The target is a DUF4262 domain-containing protein from Sphingomonadaceae.

Target sequence: MRSMPVSALYTIGNARLGLPELLIIGNFAPPLMASVLNEVGRRMRQADQVPDRDIDIGGAFPIRPRLAGATSRSACTNQVGRFLGHEEYAVVQLLLPDPMGLYPGEAGCDPRYDVPRP

Starting minibinder sequence: SPNPFDLFVFPPPKDKGKKSMAPQMHFVVDPELEKEMEDFLKKEKEELKKKGYNPTFEVKKEPIGDGVYFSVDVYVN

Computed backbone of the complex, before any changes:
């Protein structure tokens, strides 16, 4: 069975602190995705809170966190469970806005940004 | 991203070693976990050897802010 394409990037390690792993889905540049994951991760760890509101990291529009469904762990972040040795972790997807400030699932969102929300 | 139209920033798996196990492994870890992640990848390679494969792991690491971005290509016999 064909696995998910190289269109997702995620963190490994936050679950050891009782925090969710962070996930970006989409064909964005890897350095961009990695930078966003790292910065939001840093803020999340400093606050010791699950992100639940829009996050302004300096772009034109904020990053929007979304709790991913339970099945997303096996489909999108499979190395996390292997690294941890168990599947007891949460995943927060970070939604990136399109150039007009629209997020995945909103009417008119640019199709290239309108990524799955597992 | 300054160029959201660059949809193929990730290279496809290389064909020169016959097969990749694709997809390639990509993730970001805190720098304090870098060594443990390297050890984990060694264990993953040994697990493949136990299953009868002859694996090669090509590991690239890049610092990204306070984190480390791992990009790992896995090839088997």
């Amino acid at each position: 069975m064909r696995s998910m394409p190289v269109s997702a990037l995620y963190t490994i390690g936050n679950a050891r602190l009782g925090l969710p792993e962070l996930l970006i889905i989409g064909n964005f540049a890897p350095p961009l995705m990695a930078s966003v994951l790292n910065e939001v991760g840093r803020r999340m760890r400093q606050a010791d809170q699950v992100p639940d509101r829009d996050i302004d990291i300096g772009g034109a529009f904020p990053i929007r966190p979304r709790l991913a469904g339970a099945t997303s762990r096996s489909a999108c972040t499979n190395q996390v469970g292997r690294f941890l040795g168990h599947e007891e972790y949460a995943v927060v997807q970070l939604l990136l806005p399109d150039p007009m400030g629209l997020y995945p699932g909103e009417a008119g969102c640019d199709p290239r940004y309108d990524v799955p929300r597992p | 991203s300054p160029n959201p139209f660059d949809l193929f920033v990730f290279p496809p798996p290389k064909d020169k070693g016959k097969k990749s196990m694709a997809p390639q492994m990509h993730f970001v870890v805190d720098p304090e976990l870098e060594k443990e992640m390297e050890d984990f990848l060694k264990k993953e390679k040994e697990e493949l050897k136990k299953k009868g494969y002859n694996p090669t792991f090509e590991v690239k690491k890049e610092p990204i802010g306070d984190g480390v971005y791992f990009s790992v290509d896995v090839y088997v016999n």

All structures and binding outcomes described here are computed predictions, not measurements.

The first candidate, p.Glu36Leu + p.Gly67Ile, is predicted to be deleterious relative to the starting design, which serves as the reference. In the reference, binder Glu36 forms a salt bridge with target Arg16 and rests against target Phe83, while the backbone of binder Gly67 hydrogen-bonds to target Asn38. Leucine cannot keep the charge pair, but the candidate cannot be placed reliably on the target, so the cause is uncertain.

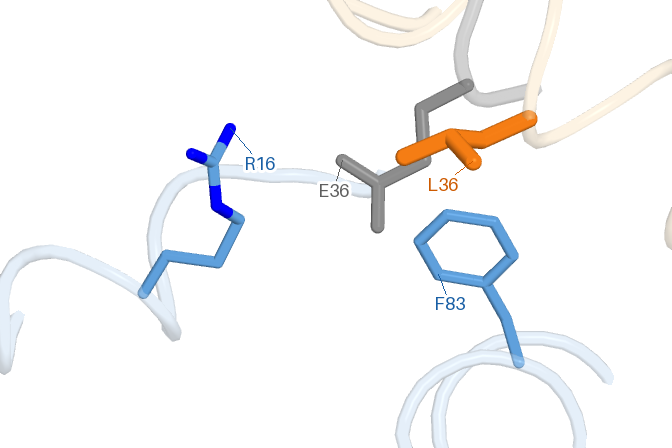
p.Glu36Leu beside target Arg16 and Phe83, with the old side chain gray, the new one orange and target residues blue. In every panel, a dashed line is a polar contact in that particular model; only those that persist from model to model count as bonds in the text.

p.Asp30Leu + p.Ser71Glu is far superior by the score and becomes the reference. Binder loop residue Asp30 forms a salt bridge with target Arg45; Leu30 instead lies against target Gly13 and Arg45 and makes a backbone hydrogen bond with target Ile12. The binder repositions, bringing its Phe27 onto target Gln79 and its Leu33 onto target Phe83, while giving up some contacts from its Val29, Ile64 and Gly67. Binder position 71 has no consistent target contact before or after, so Leu30 is the likelier contributor, though it is not tested alone.

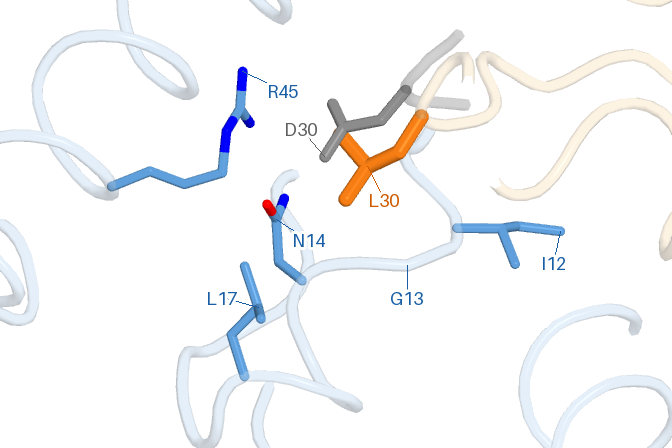
p.Asp30Leu with target Ile12, Gly13 and Arg45.

p.Asn3Leu + p.Ile64Tyr is predicted to be neutral and is not kept. Binder Leu3 only grazes target Ala75, which Asn3 contacts more fully. In an altered pose, binder Tyr64 retains the contact with target Ala34 and the backbone bond to target Asn38, and also reaches target Pro31, without net benefit.

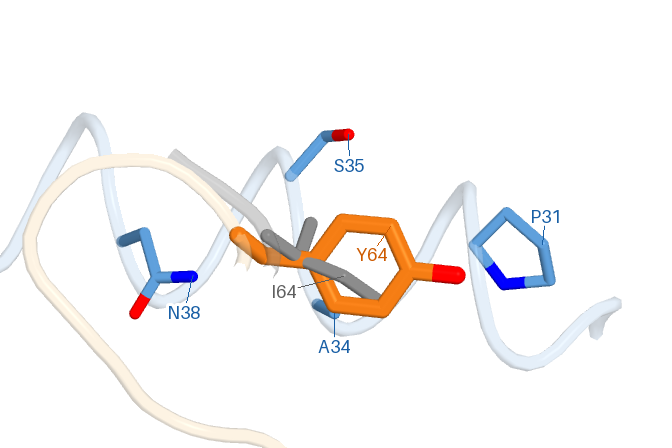
p.Ile64Tyr near target Pro31, Ala34 and Asn38.

For p.Phe27Ile + p.Val28Pro, the predicted effect is strongly negative. In the reference, binder Phe27 sits against target Tyr10, Ile12 and Gln79, and binder Val28 pairs its backbone with target Tyr10 and Ile12. No dependable binding mode emerges for the candidate. Proline lacks an amide hydrogen and fits poorly in strands, so disrupted pairing is plausible, perhaps compounded by the missing ring.

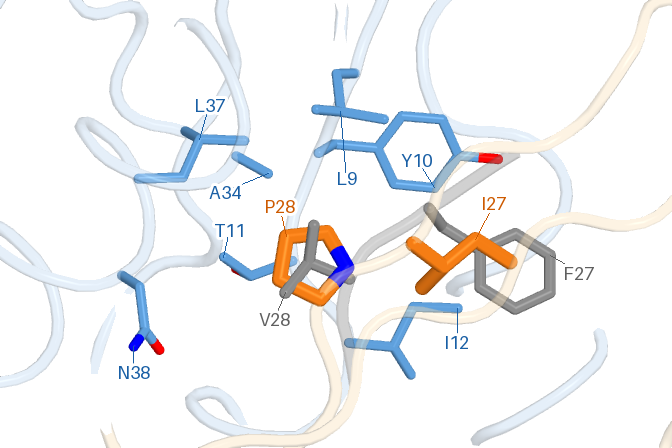
p.Phe27Ile + p.Val28Pro with target Leu9, Tyr10, Ile12 and Ala34.

p.Glu36Met + p.Tyr69Ile is expected to hurt considerably. Binder Met36 still touches target Arg16 and Phe83 but cannot form the salt bridge. Binder Ile69 keeps target Leu9 while losing target Pro30, which the tyrosine reaches. Either loss may matter, and a new contact between binder Ile64 and target Pro31 does not compensate.

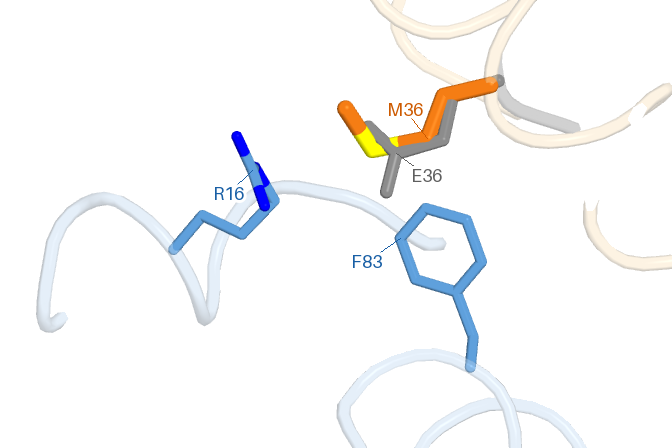
p.Glu36Met beside target Arg16 and Phe83.

The candidate p.Phe27Leu + p.Val29Leu is far inferior by the score. Binder Leu27 merely brushes target Tyr10 and Ile12 and no longer reaches target Gln79, while binder position 29 remains marginal. The binder moves, and its Leu30 loses the backbone bond to target Ile12. This suggests that the ring at position 27 helps seat the neighboring backbone.

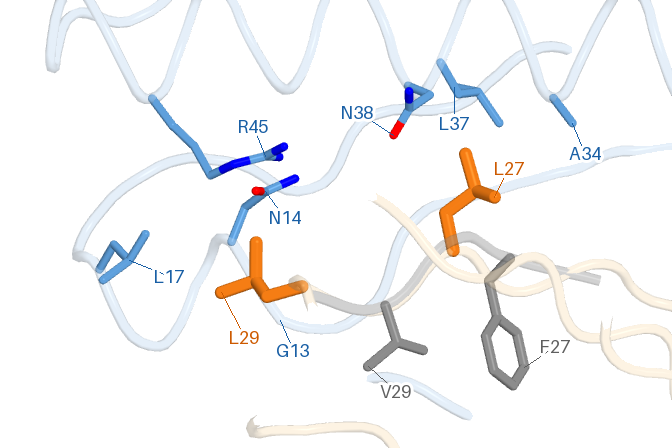
p.Phe27Leu + p.Val29Leu near target Gly13, Ala34, Asn38 and Arg45, with the old binder overlaid on the new pose.

p.Phe27Asp + p.Tyr69Trp is predicted to be severely damaging. Its placement is too uncertain to assign contacts. Binder Asp27 would bring a charge to the largely nonpolar surface of target Tyr10 and Ile12, and binder Trp69 would add bulk near target Leu9 and Pro30. Either could be responsible.

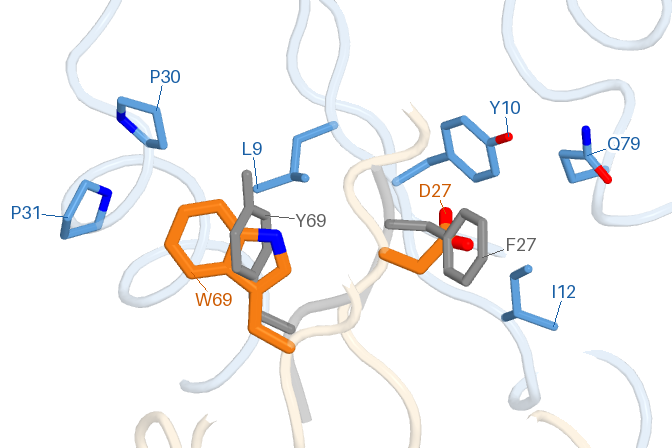
p.Phe27Asp + p.Tyr69Trp with target Leu9, Tyr10, Ile12 and Pro30.

A large negative effect is predicted for p.Asn3Ser + p.Val28Pro. Again the complex has no trustworthy arrangement, this time with binder Phe27 intact. Binder Asn3 contacts target Ala75 in the reference, but its earlier replacement is tolerated, so suspicion falls on Pro28 interrupting the backbone pairing with target Tyr10 and Ile12.

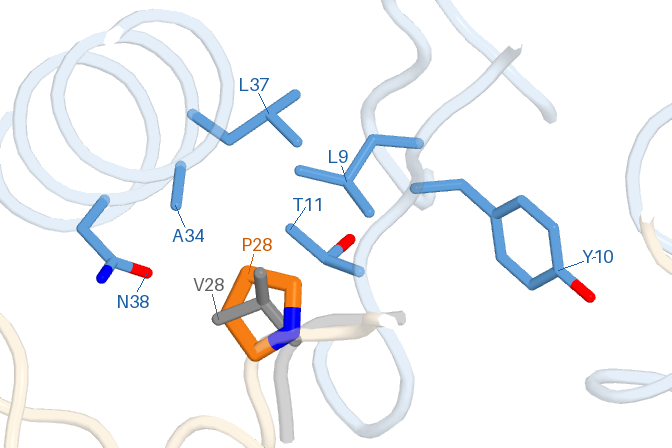
p.Val28Pro near target Leu9, Tyr10, Thr11 and Ala34.

p.Phe27Val + p.Glu36Lys is inferior by the score. Binder Val27 retains target Tyr10 and Ile12 but falls short of target Gln79. Binder Lys36 stays against target Phe83 while putting a positive charge beside target Arg16, in place of the salt bridge. The pose also changes, and both reduced packing and repulsion probably contribute.

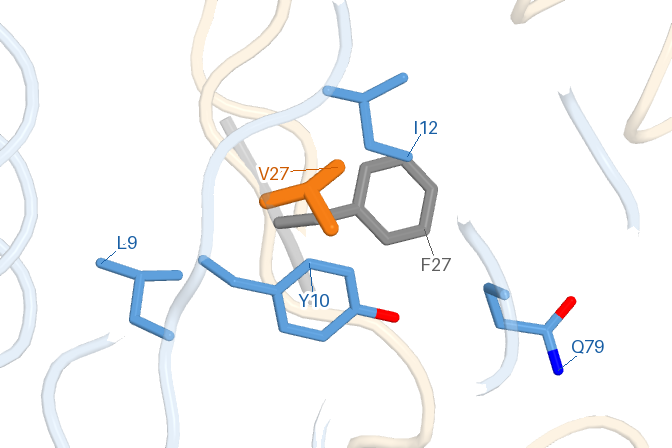
p.Phe27Val with target Tyr10, Ile12 and Gln79.

p.Leu30Glu + p.Met37Val is expected to hurt. Binder Glu30 restores a salt bridge with target Arg45 but loses the backbone bond to target Ile12 and the contact with target Gly13. Binder Val37 touches only target Phe83, whereas methionine also spans to target Ile12. The repositioned binder gains some contacts and loses others; the charge pair apparently cannot make up for the looser fit around target Ile12.

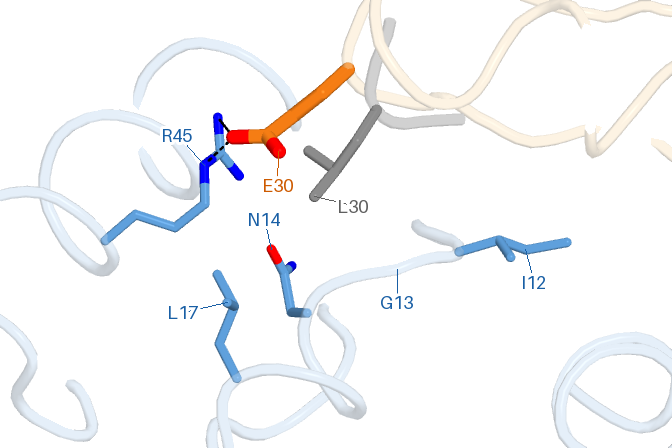
p.Leu30Glu beside target Ile12, Gly13 and Arg45.

With p.Phe27Met + p.Val28Asn, the predicted effect is negative. Binder Met27 reaches the same target residues as phenylalanine. Binder Asn28 preserves the backbone pairing in a shifted pose, trades target Leu9 for Thr11 and hydrogen-bonds to target Asn38. These contacts do not readily explain the result, although losing a rigid ring or partly burying a polar amide could carry a cost.

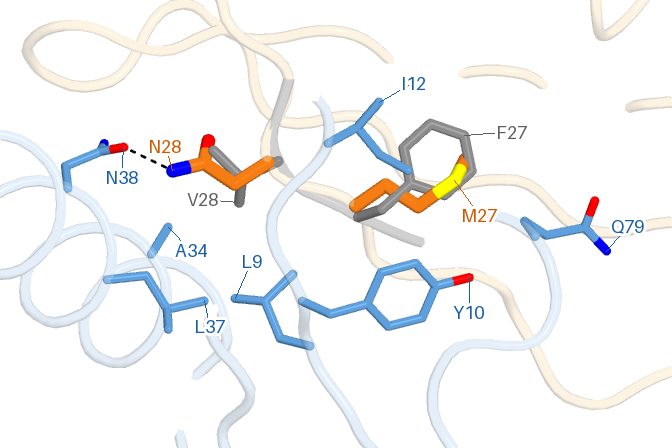
p.Phe27Met + p.Val28Asn with target Tyr10, Ile12, Asn38 and Gln79.

p.Asp6Asn + p.Phe8Trp is predicted to be tolerated, without a gain, and the reference stands. Binder position 6 exchanges a glancing contact with target Asn78 for packing against target Pro5. Binder position 8 finds no lasting partner with either ring, and contacts added elsewhere make no evident difference.

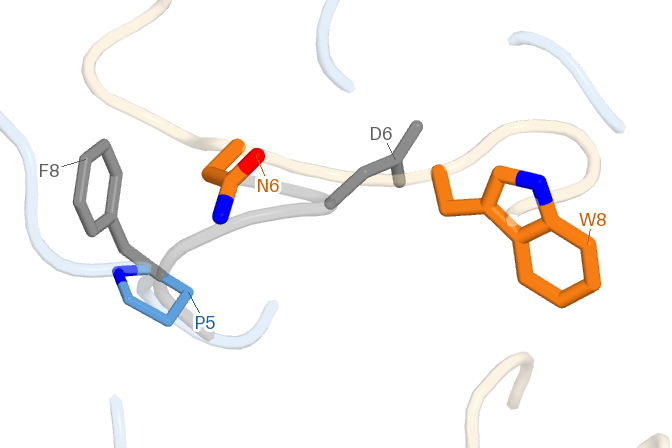
p.Asp6Asn + p.Phe8Trp with target Pro5, the old binder superimposed on the new pose.

The pair p.Leu30Val + p.Ile64Trp is predicted to be deleterious. Binder Val30 keeps the backbone bond to target Ile12 and the contact with target Gly13, but no longer reaches target Arg45. Binder Trp64 adds target Pro31 as the pose adjusts, much as tyrosine does in a neutral candidate. The shorter side chain at position 30 is therefore a reasonable suspect, though the bulk of tryptophan cannot be excluded.

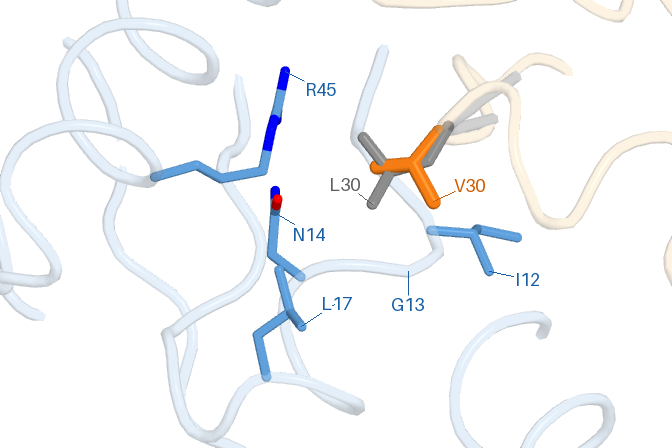
p.Leu30Val near target Ile12, Gly13 and Arg45.

By the score, p.His26Leu + p.Phe27Trp is level with the reference and is not adopted. Binder Leu26 stays against target Leu9, losing histidine's hydrogen bond to the target Ala8 backbone but pairing its own backbone with target Tyr10. Binder Trp27 keeps phenylalanine's partners and adds a hydrogen bond to target Tyr10. With some movement of the binder, the site seems to accommodate a larger aromatic ring.

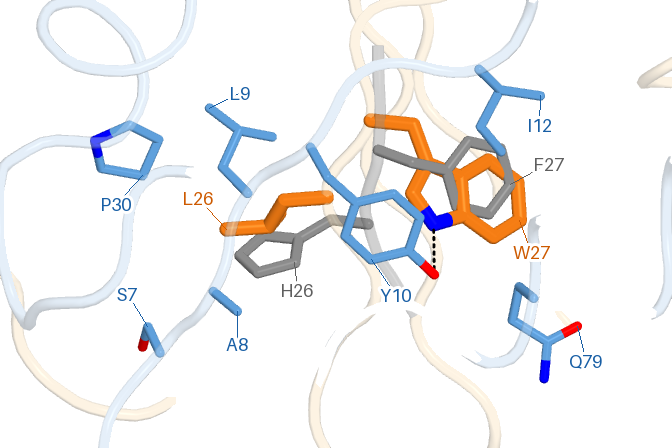
p.His26Leu + p.Phe27Trp with target Ala8, Leu9, Tyr10, Ile12 and Gln79.

p.His26Gln + p.Phe27Tyr is predicted to be beneficial and is carried forward as the reference. Like histidine, binder Gln26 hydrogen-bonds to the target Ala8 backbone and leans on target Leu9. Binder Tyr27 still meets target Tyr10, Ile12 and Gln79. Both replacements conserve the existing interactions, so the contacts neither account for the gain nor show which replacement supplies it.

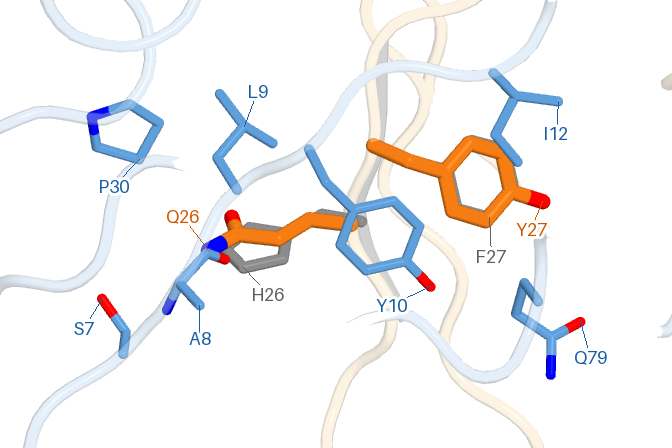
p.His26Gln + p.Phe27Tyr with target Ala8, Leu9, Tyr10, Ile12 and Gln79.

p.Met25Tyr + p.Phe40Trp is expected neither to help nor to hurt, leaving the reference in place. Binder position 25 still contacts target Gln79, and binder position 40 still lies against target Arg82 and Phe83. The larger side chains recruit no new partners, while binder Leu33 loses touch with target Phe83.

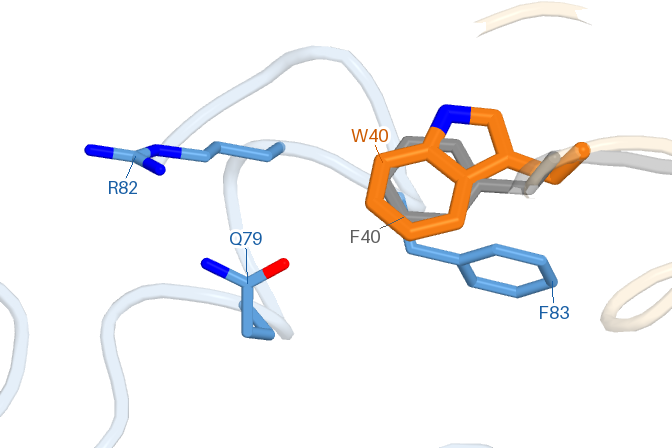
p.Phe40Trp beside target Gln79, Arg82 and Phe83.

The predicted effect of p.Met25Leu + p.Ile64Val is negligible, and neither replacement is retained. Binder Leu25 maintains the contact with target Gln79. Binder Val64 stays against target Ala34 and keeps its backbone bond to target Asn38, now also packing against that residue. Binder Tyr69 loses target Pro30, suggesting that this contact is dispensable here.

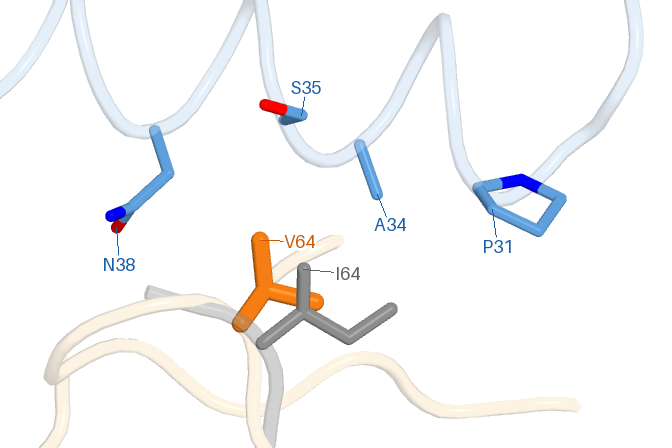
p.Ile64Val near target Pro31, Ala34 and Asn38.

p.Phe10Gly + p.Glu44Asp is predicted to be neutral, so the reference is unchanged. Binder Phe10 touches target Pro30 in the starting design but has no persistent contact in the reference, and neither does Gly10. Binder Asp44 preserves the salt bridge with target Arg82 as the pose adjusts, so either acidic side chain appears adequate.

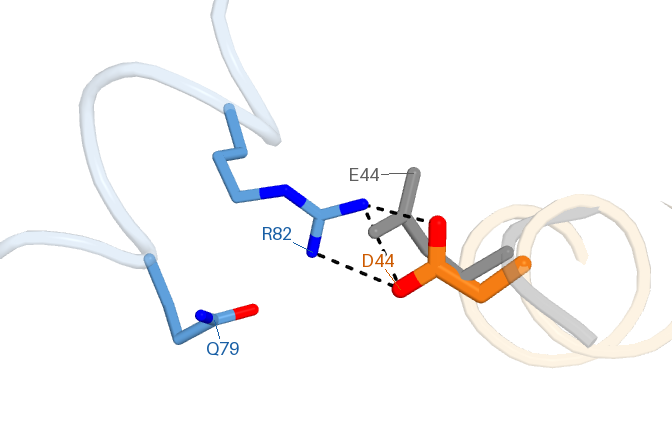
p.Glu44Asp with target Gln79 and Arg82.

p.Asn3Arg + p.Phe8Ala is comparable to the reference by the score and is set aside. Neither binder loop position engages the target consistently, before or after replacement, which fits the indifference to such different side chains.

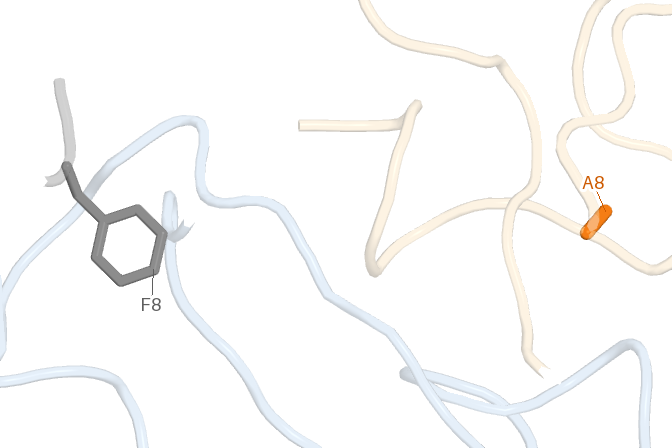
p.Phe8Ala with the old binder overlaid on the new pose and no target residue near enough to draw.

The best design overall carries p.His26Gln + p.Phe27Tyr + p.Asp30Leu + p.Ser71Glu. It is far superior to the starting design by the score, and its interface is predicted with confidence.

Final sequence: SPNPFDLFVFPPPKDKGKKSMAPQMQYVVLPELEKEMEDFLKKEKEELKKKGYNPTFEVKKEPIGDGVYFEVDVYVN

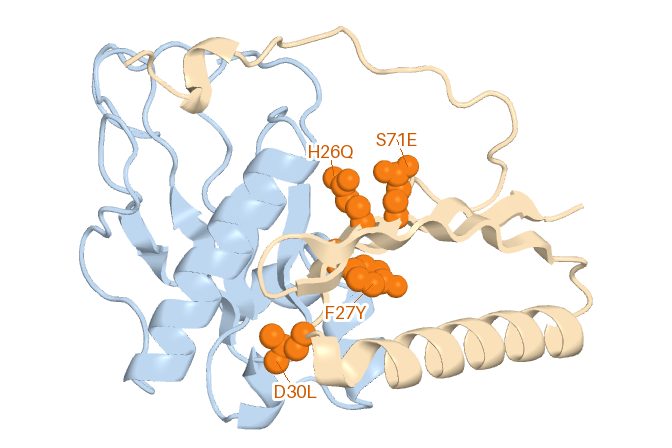
The final complex, with the target pale blue, the binder pale orange and side chains that differ from the start as orange spheres.

The predictions favor a binder strand and adjoining loop that pair with the backbone of target Tyr10 and Ile12, here through binder Val28 and Leu30. Position 28 suits a small hydrophobic residue with a free backbone amide. At position 30, designs with leucine, which reaches both target Gly13 and Arg45, fare better than those with an acid or valine. Binder position 27 favors an aromatic ring against target Tyr10, Ile12 and Gln79, with the best result from tyrosine alongside binder Gln26, which bonds to the target Ala8 backbone.

On the binder helix, the favored arrangement keeps hydrophobic Leu33, Met37 and Phe40 around target Phe83, with Met37 also reaching target Ile12. Acids at binder positions 36 and 44 pair with target Arg16 and Arg82, respectively. Binder Tyr69, against target Leu9, is worth retaining, since both candidates replacing it fare much worse. Binder positions 25 and 64 and the N-terminal loop accept several replacements without predicted gain.

The predictions argue against proline at binder position 28, nonaromatic residues at 27, and removing or reversing the charge at 36. Because every candidate combines two replacements, these preferences for individual positions remain inferences.